Biochemist: Which surface of Gene 81 protein does this antibody Fv cover?

Target: MTTAFMTTDEVAQLRASDCMSCAGVDCTVADSGPVLEEFYQTTPRYNYQGGVTGKFWAKVHEVVDILNSSNEWPFEPLEVSRDRKTLWDGHHRSNAAILAGCDKPIPVEEW

Starting Fv: VH: QVQLVQSGAEVKKPGSSVKVSCKASGGTFNEPPIHWVRQAPGQGLEWIGRIVPFNGNTNYNQKFKGRATITADKSTSTAYMELSSLRSEDTAVYYCARGDKKKKFGLDYWGQGTLVTVSS VL: QIQLTQSPSSLSASVGDRVTITCSASSSVFAMYWYQQKPGKAPKAWIYVDSRLASGVPSRFSGSGSGTDYTLTISSLQPEDFATYYCQQFDSDLYTFGGGTKVEIK

Structural biologist: The heavy chain lies mainly over helical stretches around target Ser21 and Phe39, and the light chain reaches strands bearing Trp88 and Trp111. Antibody residues are always labelled heavy or light, and numbering is sequential along each chain. The structures and binding effects are model predictions, so experiments might show something different.

Biochemist: What does heavy V52N do?

Structural biologist: Heavy Val52, in CDR-H2, rests against target Ala23. With asparagine, predicted binding is weaker. The variant has no reliable pose, so contacts cannot explain why.

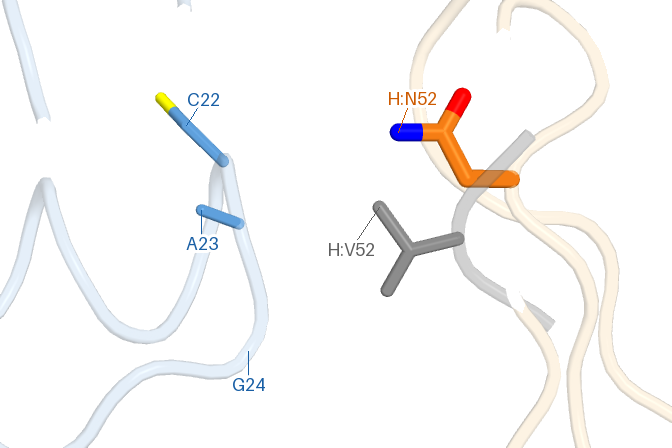
Heavy V52N near target Cys22, Ala23 and Gly24, with the old side chain gray, the new one orange and target residues blue. In every panel, a dashed line is a polar contact in that particular model; the discussion ignores those that don't recur across predictions.

Biochemist: And heavy V52G, at the same position?

Structural biologist: This removes the side chain touching target Ala23, and is expected to reduce affinity. The pose is uncertain, though glycine may leave a gap or loosen the loop.

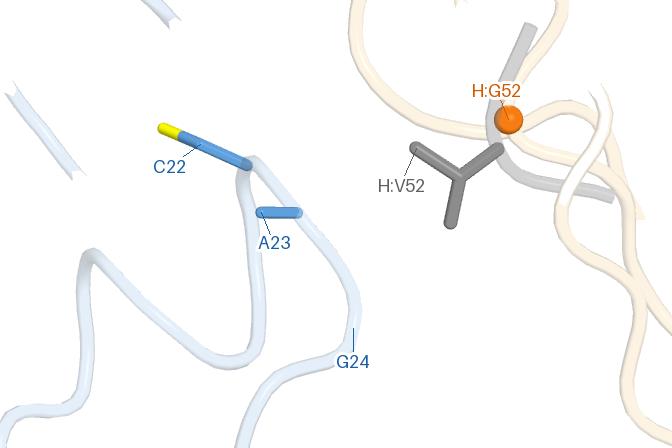
Heavy V52G laid onto the parent's pose, beside target Cys22, Ala23 and Gly24.

Biochemist: What about light D50Q?

Structural biologist: Light Asp50, in CDR-L2, only grazes target Arg82. Predicted binding is essentially unchanged, so the parent stays. Glutamine cannot be placed with confidence, but the negative charge seems to contribute little in this parent.

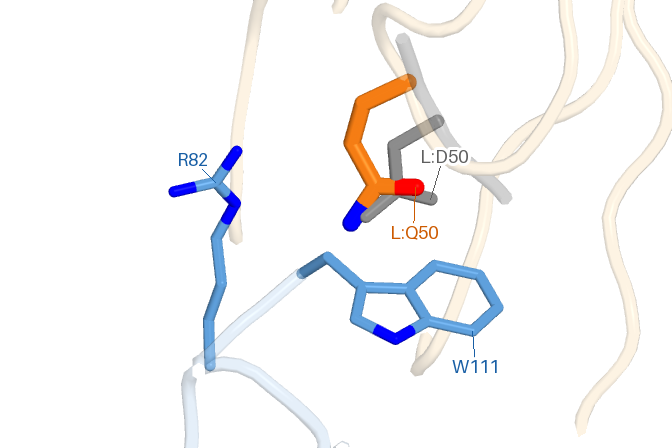
Light D50Q with target Arg82 and Trp111.

Biochemist: How does heavy K104I fare?

Structural biologist: Heavy Lys104, in CDR-H3, lies against target Trp88 and hydrogen-bonds to its backbone. The variant is a poorer predicted binder. Its geometry is unresolved, but isoleucine's shorter, branched side chain cannot donate a hydrogen bond, which may account for the loss.

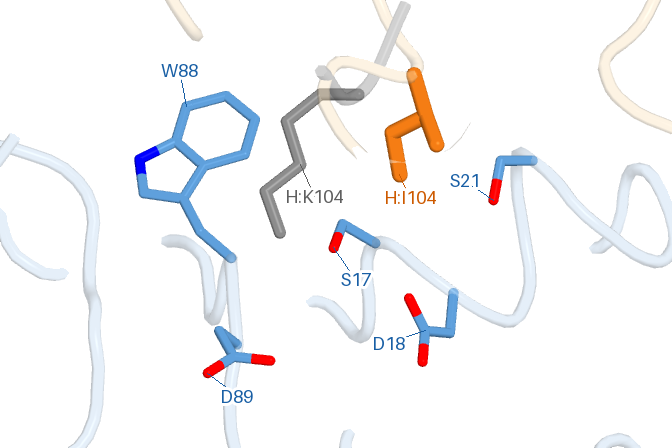
Heavy K104I with target Asp18, Trp88 and Asp89.

Biochemist: What happens with light F30S?

Structural biologist: Light Phe30, in CDR-L1, leans on target Arg15. Predicted binding is much stronger with serine, and this variant becomes the parent. The new hydroxyl hydrogen-bonds to target Asp83, in a loop. A small polar residue probably fits this edge of the site better than a bulky ring.

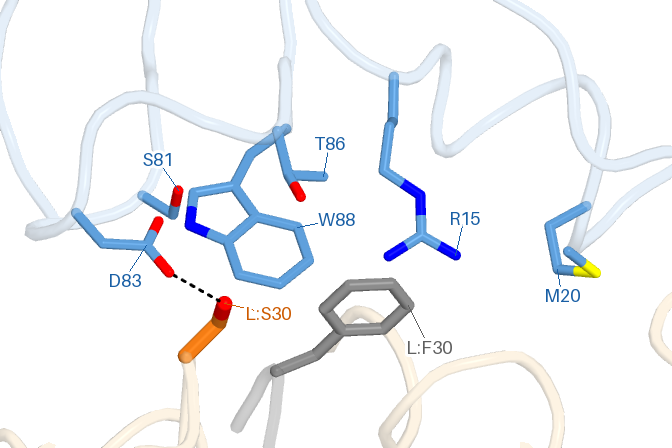
Light F30S with target Arg15, Asp83, Thr86 and Trp88.

Biochemist: And heavy F105V + light V49M?

Structural biologist: Heavy Phe105, in CDR-H3, nestles among target Ser17, Met20, Ser21 and Trp88, while light Val49, in CDR-L2, touches Trp111. The pair is computed to be strongly unfavorable, and no dependable pose emerges. Losing a ring that bridges helix and strand is a plausible cause, but the methionine could also be responsible.

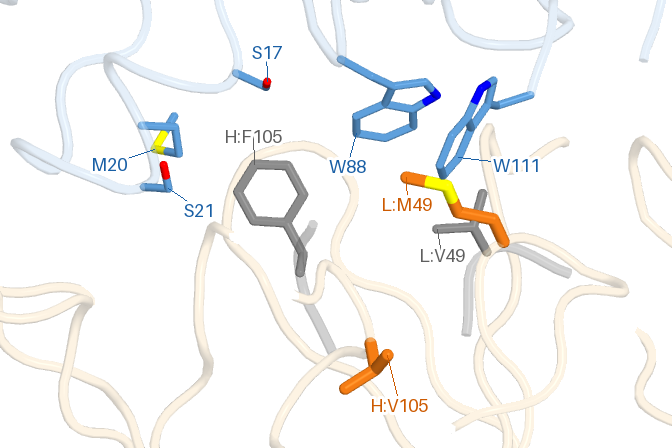
Heavy F105V + light V49M laid onto the parent's pose, with target Met20, Ser21, Trp88 and Trp111.

Biochemist: What comes of heavy V52N + light D93L?

Structural biologist: Heavy Val52 still touches target Ala23, and light Asp93, in CDR-L3, meets Met20. Predicted binding is improved, and both substitutions are carried forward. Heavy Asn52 keeps the Ala23 contact and hydrogen-bonds to the backbone of target Met20, Ser21 and Gly24. Light Leu93 spreads across target Met20, Gly24 and Asp26.

An amide suits exposed backbone where a helix ends, and leucine suits a methionine neighbor. Yet heavy V52N alone weakens predicted binding in the starting design, so either its effect depends on context or the leucine outweighs it. Neither can take sole credit.

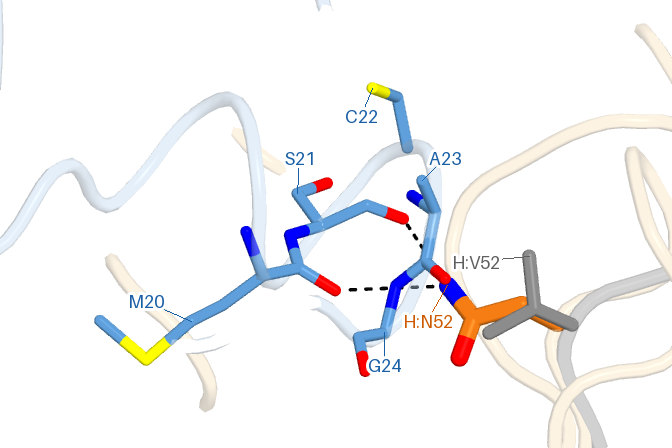
Heavy V52N beside target Met20 through Gly24.

Biochemist: How about heavy E31D + light L93N?

Structural biologist: Heavy Glu31, in CDR-H1, hydrogen-bonds to target Ser21 and Tyr46 and lies against Cys22, Phe39 and Tyr46. Light Leu93 covers the Met20 patch just described. This variant is a far poorer predicted binder. Heavy Asp31 has no consistent target contact, while light Asn93 keeps Met20 and Gly24, bonds to the Gly24 backbone and loses Asp26. Nearby, heavy Asn30 loses its bond to target Thr43, although new bonds form elsewhere. Aspartate may be too short, but the two effects cannot be separated.

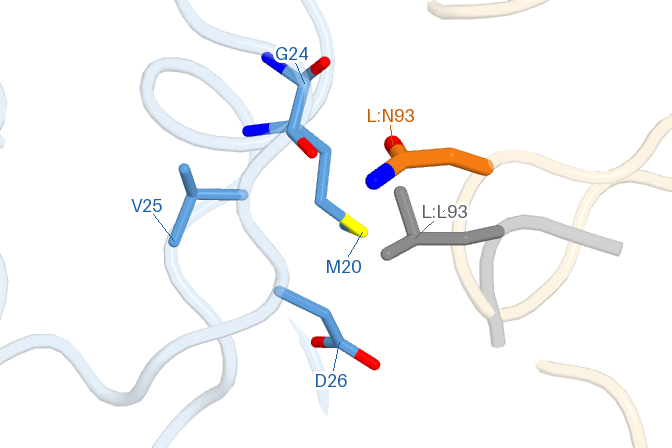
Light L93N with target Met20, Gly24, Val25 and Asp26.

Biochemist: What does light D50E do?

Structural biologist: In this parent, light Asp50 presses against target Arg82 and forms a salt bridge with it. Predicted binding stays about the same, and the parent is retained. Glutamate preserves the bridge, though the backbone of light Gly65, in the framework, loses its bond to Arg82. Either acid appears adequate.

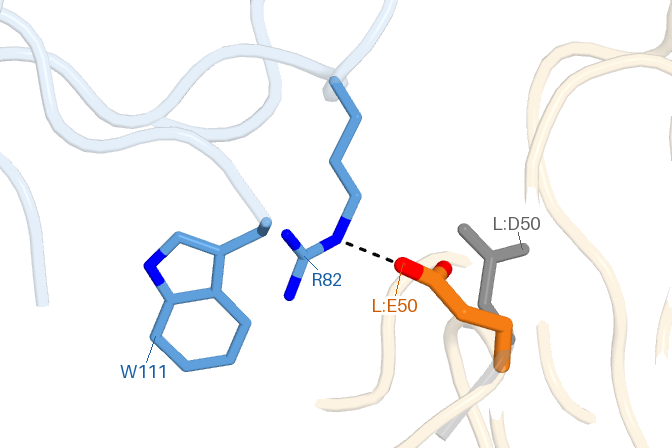
Light D50E with target Arg82 and Trp111.

Biochemist: And heavy F54V?

Structural biologist: Heavy Phe54, in CDR-H2, spans target Cys22, Ala23, Glu38 and Phe39. Valine is expected to reduce affinity. It touches target Phe39 and Thr43 instead, and neighboring contacts shift, with heavy Glu31 losing Ser21 and Cys22. The ring probably fills the space between the two helical stretches in a way valine cannot.

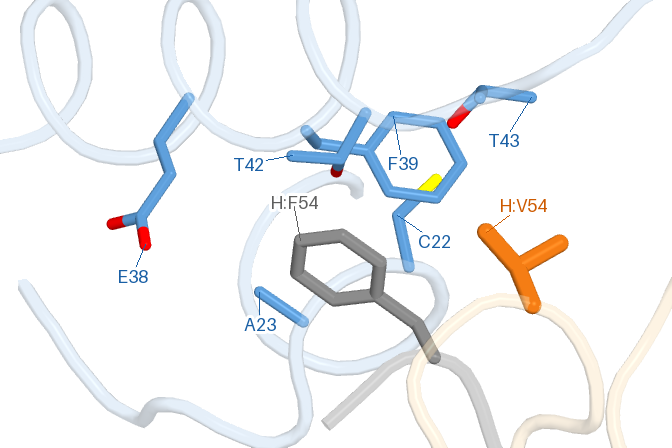
Heavy F54V with target Cys22, Ala23, Glu38, Phe39 and Thr43.

Biochemist: What about light Y33L + light R52L?

Structural biologist: Light Tyr33, in CDR-L1, just brushes target Trp88, and light Arg52, in CDR-L2, lies against Trp111. Predicted binding is sharply reduced. There is no trustworthy pose to interpret. Arginine often stacks well on tryptophan, and the tyrosine may support neighboring loops, so either loss could matter.

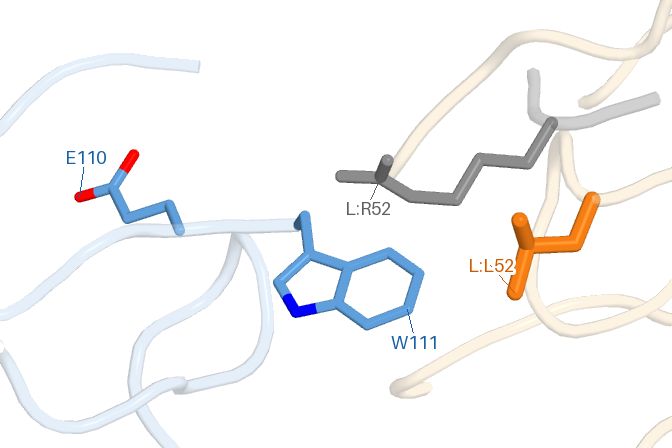
Light R52L with target Glu110 and Trp111.

Biochemist: How does light S30T compare?

Structural biologist: Light Ser30 hydrogen-bonds to target Asp83. The threonine variant is a better predicted binder and becomes the parent. Light Thr30 rests on target Trp88 in place of making that bond. Its extra methyl group probably adds useful packing while the residue stays small, and the Asp83 bond appears dispensable.

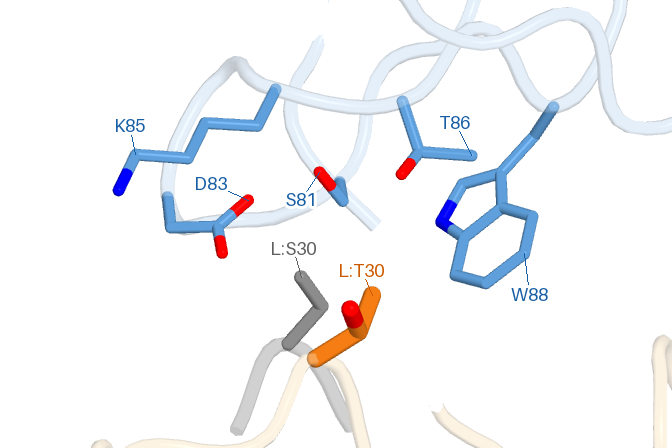
Light S30T with target Asp83, Thr86 and Trp88.

Biochemist: What happens with heavy E31K?

Structural biologist: Heavy Glu31 now hydrogen-bonds to target Ser21 and the Cys22 backbone, and contacts Cys22 and Phe39. Reversing the charge is computed to be highly unfavorable. Lysine merely skims target Arg45, while heavy Asn30 loses Thr43 and heavy Asn52 loses Met20 and Ala23. Lysine's side chain cannot accept hydrogen bonds as glutamate's does, and the mismatch probably unsettles its neighbors.

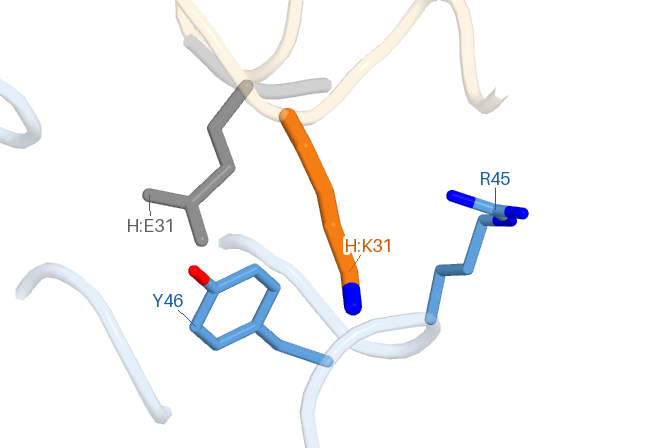
Heavy E31K with target Arg45 and Tyr46, the parent laid onto the variant's pose.

Biochemist: And light F90W?

Structural biologist: Light Phe90, in CDR-L3, touches target Trp88. Predicted affinity hardly moves, so phenylalanine stays. Tryptophan reaches target Met20 as well as Trp88, suggesting that there is room for a larger ring but little to gain from it.

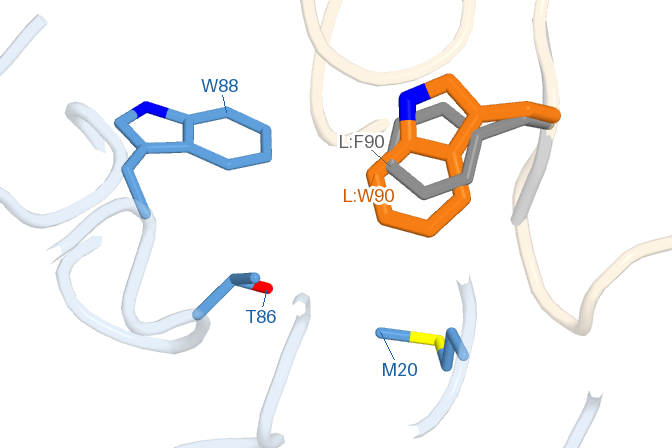
Light F90W with target Met20, Thr86 and Trp88.

Biochemist: What comes of heavy E31F + heavy N55R?

Structural biologist: Heavy Glu31 engages target Ser21, Cys22 and Phe39, while heavy Asn55, in CDR-H2, touches Ala23 and bonds to its backbone. Predicted binding is roughly unchanged, and the pair is not kept. Heavy Phe31 settles against target Cys22, Phe39 and Thr43, and heavy Arg55 contacts Val25 and forms a salt bridge with Glu38. Packing and charge pairing may offset the lost hydrogen bonds, or one substitution may mask the other's cost.

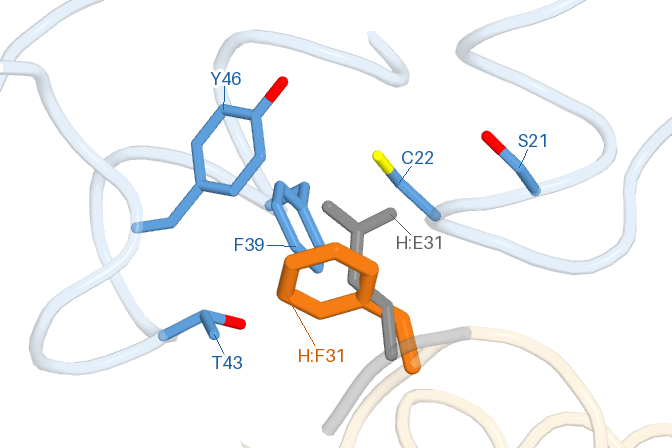
Heavy E31F with target Ser21, Cys22, Phe39 and Thr43.

Biochemist: Which design comes out best overall?

Structural biologist: The one carrying heavy V52N + light F30T + light D93L, whose predicted binding is far stronger than the starting design's and whose interface is confidently modelled.

Final Fv: VH: QVQLVQSGAEVKKPGSSVKVSCKASGGTFNEPPIHWVRQAPGQGLEWIGRINPFNGNTNYNQKFKGRATITADKSTSTAYMELSSLRSEDTAVYYCARGDKKKKFGLDYWGQGTLVTVSS VL: QIQLTQSPSSLSASVGDRVTITCSASSSVTAMYWYQQKPGKAPKAWIYVDSRLASGVPSRFSGSGSGTDYTLTISSLQPEDFATYYCQQFDSLLYTFGGGTKVEIK

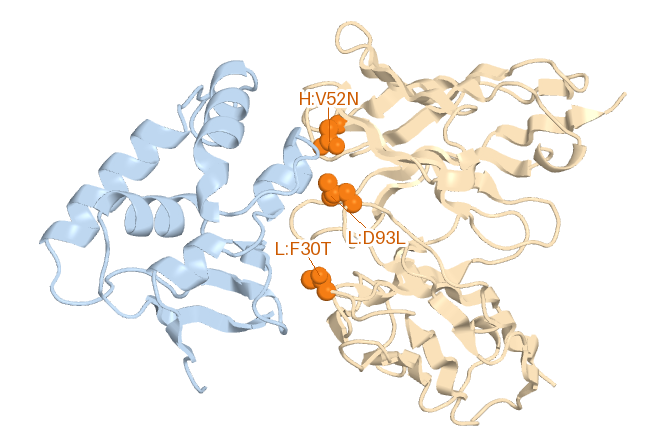
The whole final complex, with the target pale blue, the antibody pale orange and side chains that differ from the start as orange spheres.

Biochemist: So what does this target want from a binder?

Structural biologist: The predictions favor hydrogen-bonding partners for target Met20 through Ala23, supplied by heavy Glu31, Asn52, Asn55 and Asn57, with aromatic rings at heavy 54 and 105 on either side. They favor a small residue at light 30, preferably threonine against target Trp88, and leucine at light 93 over Met20, at least in combination with heavy Asn52. Heavy Lys104, light Val49 and light Arg52 cover the target's Trp88 and Trp111 patch.

There is latitude for either acid at light 50 and a larger ring at light 90. The predictions argue against phenylalanine at light 30, lysine at heavy 31, glycine at heavy 52, valine at heavy 54 and isoleucine at heavy 104. Shortening heavy Glu31 or Phe105, or replacing light Arg52, also looks risky, though that evidence comes only from paired substitutions.